Client: My target is the DNA/RNA-binding protein Alba from Candidatus Heimdallarchaeota: MKPKPVSREQSHIIYIGKKPTISYVLVAITIINKNNKCSIQARGRQISKAVDIAEITRRKFLQDNIEVDKVIIGSEELPSDIEGRGPKTVSTIEIILLKQ

My starting design is a 94-residue minibinder: SIRARMIKRFLSNFADQLKKSAGGRVDVFVSVKQESDDTWDAKVTVIIFKGGKEKTKTYTARIKVPPSAPNSVLYHKLADFGEKIADDVYAELQ

The two are predicted to dock like this:
Amino acid sequence: MKPKPVSREQSHIIYIGKKPTISYVLVAITIINKNNKCSIQARGRQISKAVDIAEITRRKFLQDNIEVDKVIIGSEELPSDIEGRGPKTVSTIEIILLKQ
Amino acid sequence: SIRARMIKRFLSNFADQLKKSAGGRVDVFVSVKQESDDTWDAKVTVIIFKGGKEKTKTYTARIKVPPSAPNSVLYHKLADFGEKIADDVYAELQ
């Protein structure tokens, strides 16, 4: 299932999940061409994938017209599905690509 | 033409990334034929290797982009074409 913007304020955001890297790259291209920017967001084990997507999009598909504007790292606490355990802390990333 | 080279480069990079994302479970071949100043026929052939068998799927698109239109129109059409191929190929790979 392909992520789709749900509102105008979120139309430039891609949340990285289980789909193949190429699928997210193609979505990023569409978003950047429409909005001149794209926000690639990921958690935990998907962080490396988010970096891959940003670099492949920038270097291979949109030539050198795209720059990395910001890389924002953080943490989130998520509830554990395992009873008796406290919340889990997961790392987060947001990579912002801008069309020059 | 410049746009013919842009299309070929895009689809070659798409083919490379589709193969990599599939972990060697596909081969991908691309051809692009210019039909006029503003029209190209793109063909992507994917050989899918699953369970010791081969399955070949062919995807085509006629890409029409007037000379006055910005390159973003071209990239939207190419990305749309690639998304349909990737979705279909990965459904086959399950």
């Amino acid at each position: 299932m392909k992520p789709k913007p749900v509102s105008r304020e979120q139309s430039h955001i891609i949340y990285i999940g289980k789909k193949p890297t190429i699928s997210y790259v193609l979505v990023a291209i569409t978003i950047i061409n429409k909005n001149n920017k794209c926000s690639i967001q990921a958690r935990g084990r998907q962080i490396s994938k988010a970096v891959d997507i940003a670099e492949i999009t920038r270097r291979k598909f949109l030539q050198d017209n795209i720059e990395v504007d910001k890389v924002i790292i953080g943490s989130e606490e998520l509830p554990s599905d395992i009873e008796g355990r406290g919340p889990k802390t997961v790392s987060t990333i947001e990579i912002i690509l801008l069309k020059q | 033409s410049i746009r013919a080279r842009m299309i070929k480069r895009f689809l070659s990079n798409f083919a490379d990334q589709l193969k990599k994302s599939a972990g060697g479970r596909v081969d991908v071949f691309v051809s692009v034929k210019q039909e006029s100043d503003d029209t190209w026929d793109a063909k992507v052939t994917v050989i899918i290797f699953k369970g010791g068998k081969e399955k070949t799927k062919t995807y085509t698109a006629r890409i029409k982009v007037p000379p006055s239109a910005p390159n973003s129109v071209l990239y939207h059409k190419l990305a749309d074409f690639g998304e349909k191929i990737a979705d279909d190929v990965y459904a086959e790979l399950q």

What does the site look like?

Consultant: It is a mostly helical surface, where the target's hydrophobic Ile22, Leu26, Ile29 and Phe61 lie alongside its polar Thr30, Asn33 and Lys34. The binder's first helix meets it with Phe10, Asn13, Phe14 and Gln17, and its second with Ser72, Tyr75, Ala79, Glu83 and Tyr90. All structures and binding changes here are computed predictions, not observations. Each binder mutant is compared with the reference, the best design so far.

Client: What happens with histidine in place of Phe14?

Consultant: Predicted binding is greatly reduced. Phe14 rests against the target's Ile22, Leu26 and Phe61, whereas the mutant cannot be placed reliably. A smaller, more polar ring probably suits this greasy patch poorly.

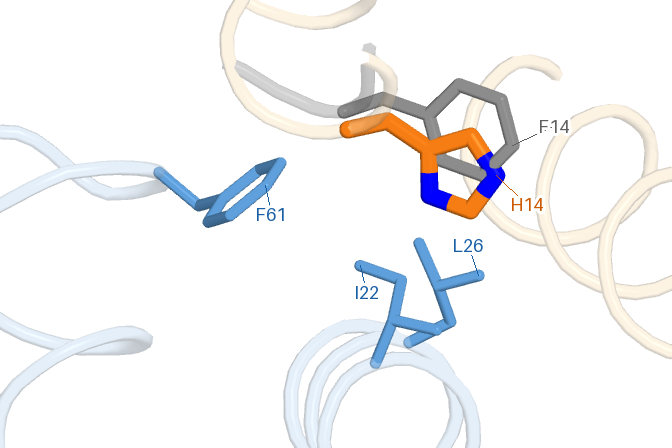
Histidine (orange) in place of Phe14 (gray), overlaid on the reference pose, with target Ile22, Leu26 and Phe61 in blue. Here and below, any dashes link polar atoms that lie close in one sampled model; a bond that most other predictions lack is treated as absent in the text.

Client: And leucine in place of Phe10?

Consultant: It comes out far behind in the prediction. Phe10 touches the target's Leu26, Ile29 and Phe61, and with leucine the binder's position becomes uncertain. Hydrophobicity alone seems insufficient without the broad ring.

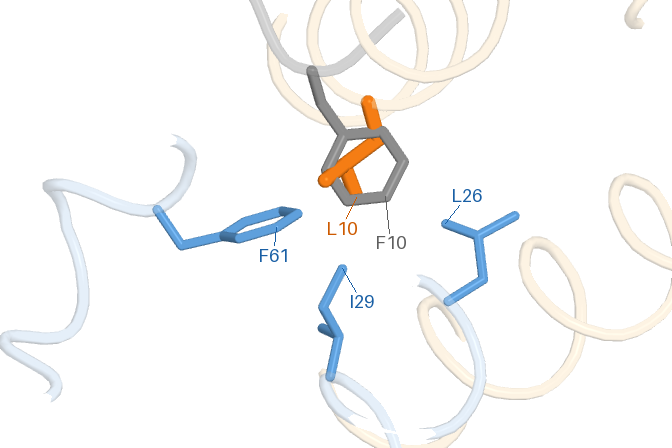
Leucine in place of Phe10, with target Leu26, Ile29 and Phe61.

Client: What about tyrosine in place of His76, on the second helix?

Consultant: Predicted binding is essentially unchanged. Histidine only grazes the target's Thr30 and Asn33. Tyrosine settles against Thr30, which also gains a hydrogen bond from the binder's Glu83, but these contacts bring no clear benefit.

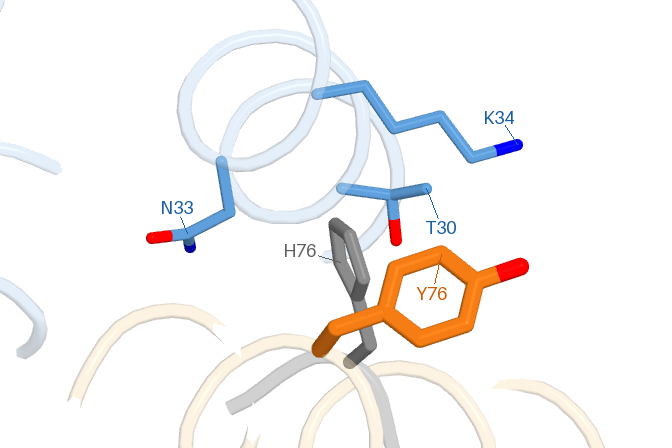
Tyrosine in place of His76, with target Thr30, Asn33 and Lys34.

Client: Histidine in place of Ser21, on the first helix?

Consultant: That is expected to reduce affinity sharply. Serine sits just within reach of the target's Pro20, Thr21 and Ile22, and the mutant has no dependable binding arrangement. There may be too little room for a ring.

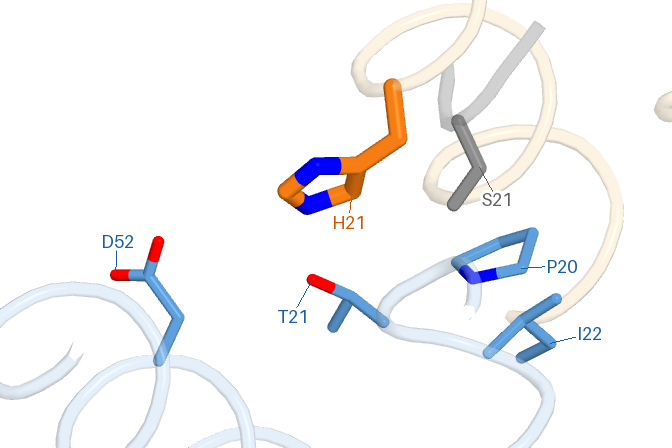
Histidine in place of Ser21, with target Pro20, Thr21, Ile22 and Asp52.

Client: How does glutamine in place of Ala79 fare?

Consultant: It falls far behind in the prediction. Alanine's methyl group lies against the target's Ile29, while glutamine yields no convincing complex. A longer, polar side chain is probably hard to bury there.

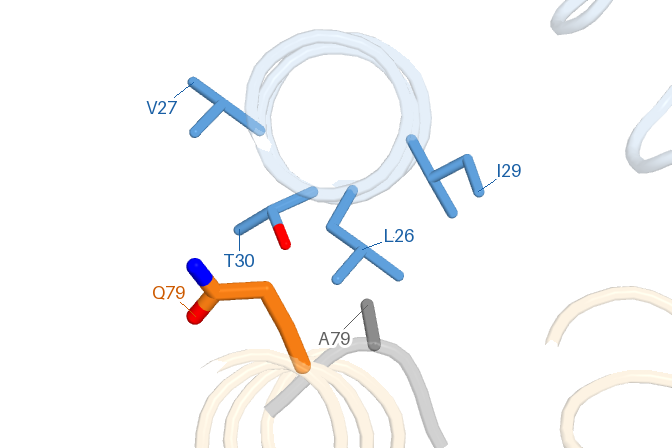
Glutamine in place of Ala79, with target Leu26, Val27, Ile29 and Thr30.

Client: And isoleucine in place of Ala79?

Consultant: Predicted binding is reduced, though less severely. Isoleucine still meets the target's Ile29, but the binder's Ser72 loses contact with target Asn33. The extra bulk may hold that part of the helix away.

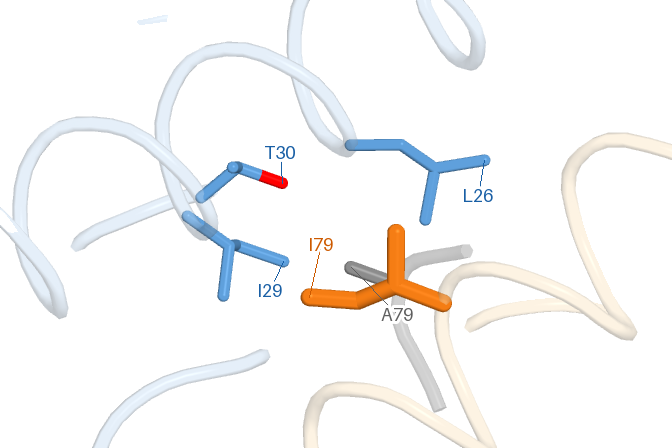
Isoleucine in place of Ala79, with target Leu26, Ile29 and Thr30.

Client: What does arginine in place of Phe14 do?

Consultant: A large loss of affinity is expected. The ring that covers the target's Ile22, Leu26 and Phe61 is gone, and the mutant has no trustworthy placement. Burying a charge among those side chains is likely costly.

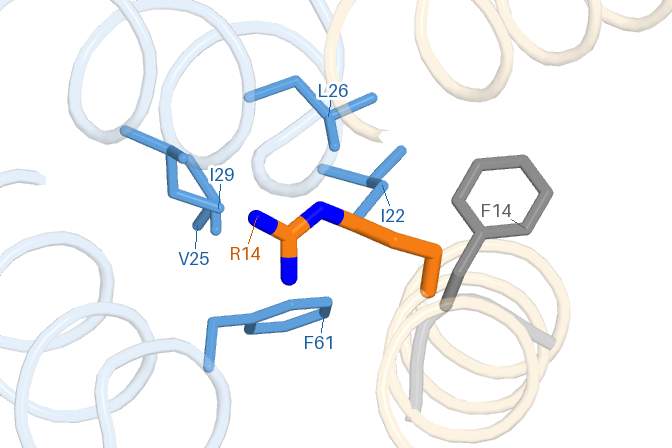
Arginine in place of Phe14, overlaid on the reference pose, with target Ile22, Val25, Leu26, Ile29 and Phe61.

Client: Leucine in place of Arg9, on the first helix?

Consultant: It comes out about level in the prediction. Arginine brushes the target's Arg59, Lys60 and Gln63, and leucine brushes only Gln63. Such glancing contacts apparently contribute little.

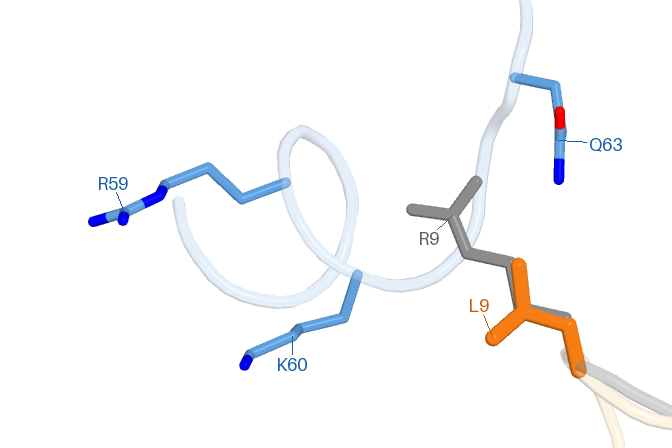
Leucine in place of Arg9, with target Arg59, Lys60 and Gln63.

Client: What about arginine in place of Tyr90?

Consultant: Predicted binding is strongly reduced, so the starting design remains the reference. Tyrosine leans on the target's Pro20, but with arginine the complex is uncertain. Aromatic rings stack well on proline, and a flexible, charged chain may be a poor substitute.

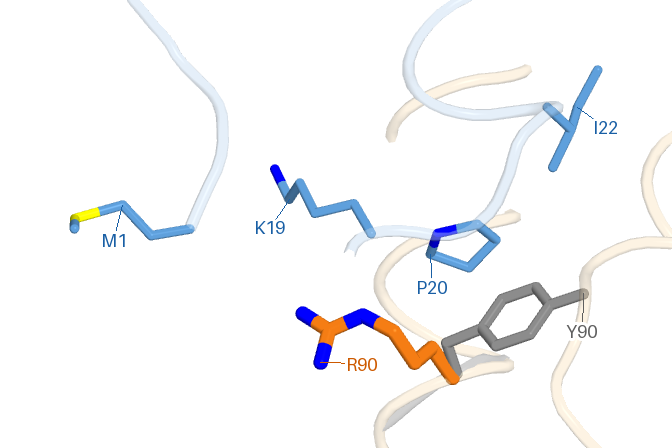
Arginine in place of Tyr90, overlaid on the reference pose, with target Met1, Lys19, Pro20 and Ile22.

Client: And phenylalanine in place of Tyr90?

Consultant: This mutant comes out ahead in the prediction and becomes the reference. Both rings lie against the target's Pro20, so the contacts do not explain the gain. Perhaps tyrosine's hydroxyl is awkward to accommodate.

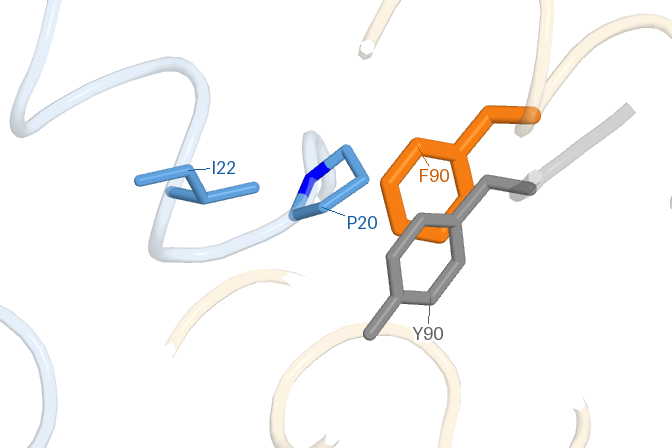
Phenylalanine in place of Tyr90, with target Pro20 and Ile22.

Client: How does isoleucine in place of His76 fare?

Consultant: It is expected to enhance affinity, and Ile76 joins Phe90 in the reference. Where histidine skims the target's Thr30 and Asn33, isoleucine nestles against Asn33 and Lys34, and the binder's Tyr75 now reaches Asn33 too. A branched aliphatic side chain plausibly fits the carbon portions of these polar residues better than a ring does.

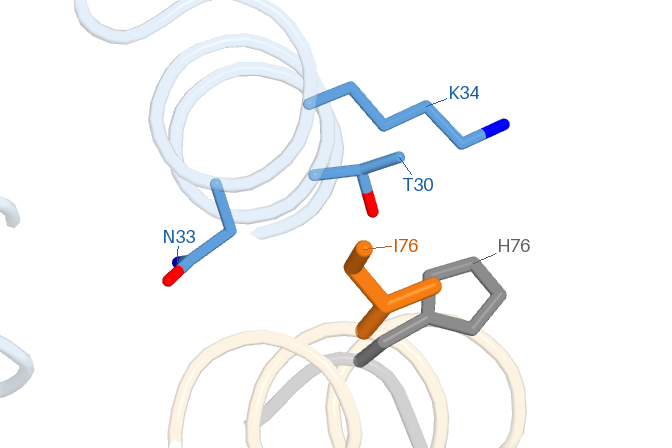
Isoleucine in place of His76, with target Thr30, Asn33 and Lys34.

Client: Tyrosine in place of Ala79?

Consultant: Predicted binding is greatly reduced. Tyrosine meets the target's Thr30 instead of Ile29, and the binder's Phe10, Ser72 and Tyr75 lose their respective contacts with target Ile29, Asn33 and Leu62. As glutamine and isoleucine also suggest, space here seems tight.

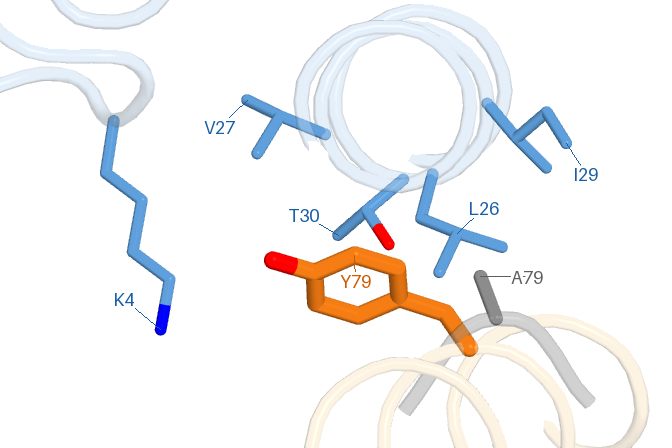
Tyrosine in place of Ala79, with target Lys4, Leu26, Val27, Ile29 and Thr30.

Client: What about alanine in place of Lys19, on the binder's first helix?

Consultant: No real change in affinity is expected. Neither side chain makes lasting contact with the target, which probably explains the indifference.

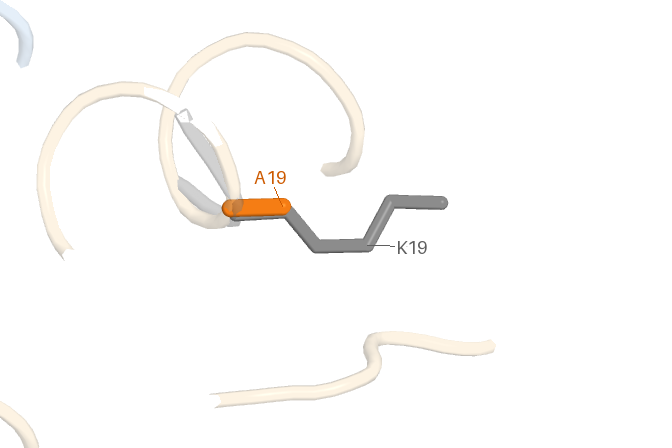
Alanine in place of the binder's Lys19, with no target residue close enough to draw.

Client: And valine in place of Ile76?

Consultant: The two come out about even in the prediction, so Ile76 stays. Valine keeps the contact with the target's Lys34 and trades Asn33 for Thr30. Either branched side chain appears to suit this surface.

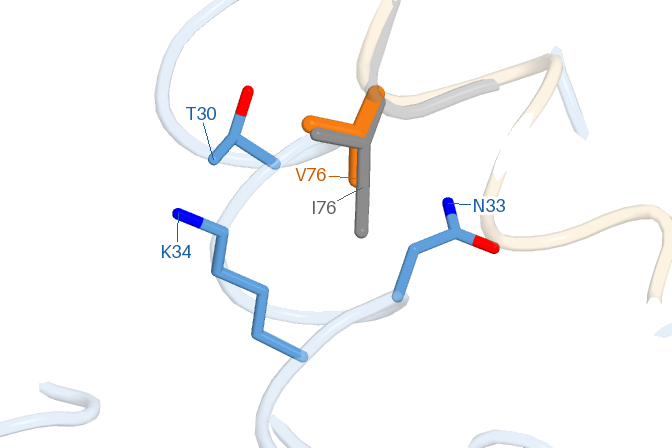
Valine in place of Ile76, with target Thr30, Asn33 and Lys34.

Client: Phenylalanine in place of Trp40, on the second strand?

Consultant: Predicted binding is about the same. Neither ring consistently engages the target, so the interface has little to gain or lose.

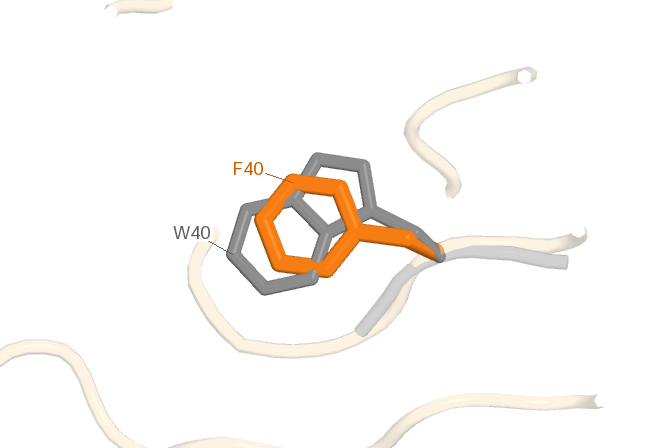
Phenylalanine in place of Trp40, with no target residue near enough to show.

Client: What does leucine in place of Val26, on the first strand, do?

Consultant: It leaves predicted binding effectively unchanged. Valine has no persistent target contact, and the longer leucine adds none.

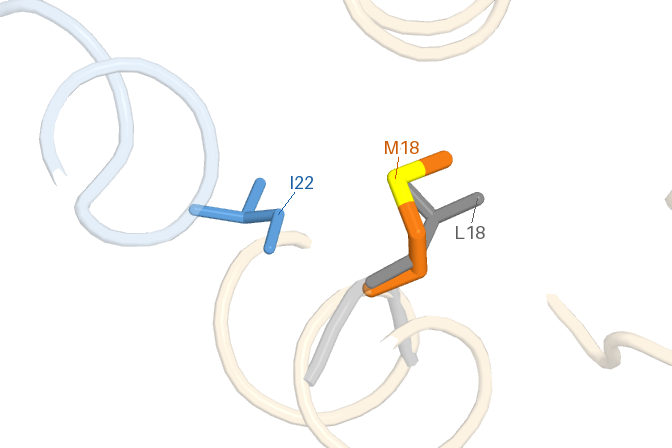
Leucine in place of the binder's Val26, with no target residue in drawing range.

Client: How about methionine in place of Leu18, on the first helix?

Consultant: It roughly ties with the reference in the prediction. Methionine turns leucine's faint touch on the target's Ile22 into fuller contact, and the binder's Phe90 also reaches Ile22. Added contact need not improve predicted affinity, and Leu18 stays.

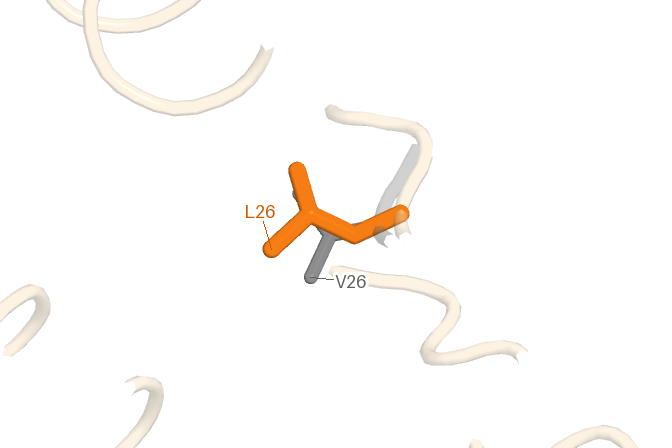
Methionine in place of Leu18, with target Ile22.

Client: Tyrosine in place of Phe10?

Consultant: Affinity is expected to hold steady, so Phe10 is kept. Tyrosine retains the target's Ile29 and Phe61 but gives up Leu26, while the binder's Phe90 picks up target Ile22. Set beside the leucine mutant, this suggests that the aromatic ring is what matters.

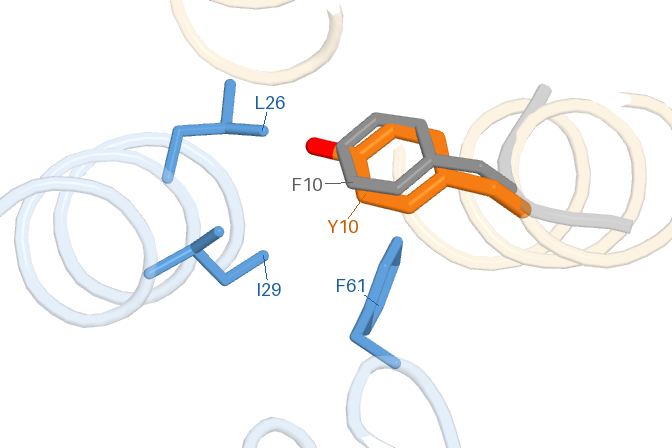
Tyrosine in place of Phe10, with target Leu26, Ile29 and Phe61.

Client: And histidine in place of Phe90?

Consultant: Predicted binding is practically unchanged, and Phe90 remains. Histidine rests on the target's Pro20 as phenylalanine does. Given the tyrosine and arginine results, a compact, flat ring may matter more here than hydrophobicity.

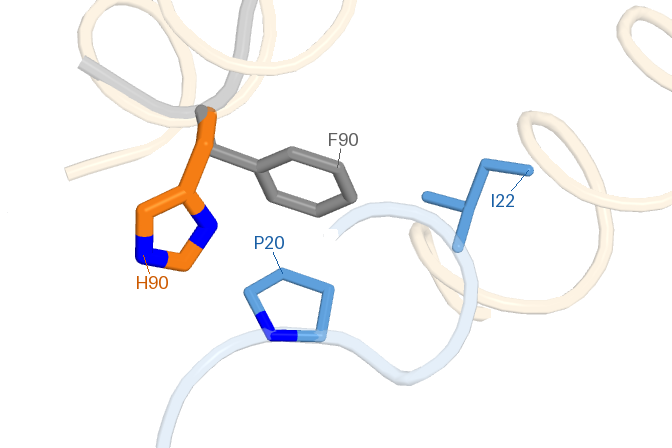
Histidine in place of Phe90, with target Pro20 and Ile22.

Client: Which design is best overall?

Consultant: The one with phenylalanine in place of Tyr90 and isoleucine in place of His76. It comes out far ahead of the start in the prediction, with a confidently modelled interface. Its sequence is: SIRARMIKRFLSNFADQLKKSAGGRVDVFVSVKQESDDTWDAKVTVIIFKGGKEKTKTYTARIKVPPSAPNSVLYIKLADFGEKIADDVFAELQ

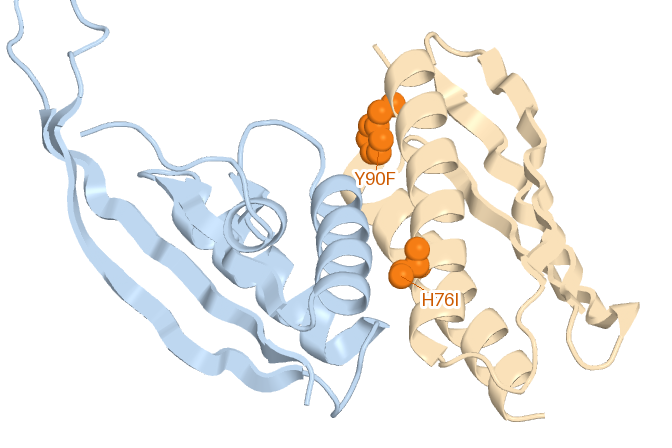
The whole complex, with the target pale blue, the binder pale orange and the binder's Ile76 and Phe90 as orange spheres.

Client: So what does this target want from a binder?

Consultant: On the first helix, the predictions favor aromatic rings over the target's Ile22, Leu26, Ile29 and Phe61: phenylalanine at binder position 14, and phenylalanine or tyrosine at 10. In the best design's model, the binder's Asn13 and Ser21 flank them with hydrogen bonds to the backbone of target Lys60 and Ile22, respectively, though no mutant tests Asn13.

On the second helix, they favor a small alanine at 79 against target Ile29, isoleucine or valine at 76 beside target Lys34, and phenylalanine or histidine at 90 on target Pro20. The replacements at binder positions 9, 18, 19, 26 and 40 make little predicted difference. The choices the predictions disfavor are histidine or arginine at 14, leucine at 10, histidine at 21, arginine at 90 and added bulk at 79.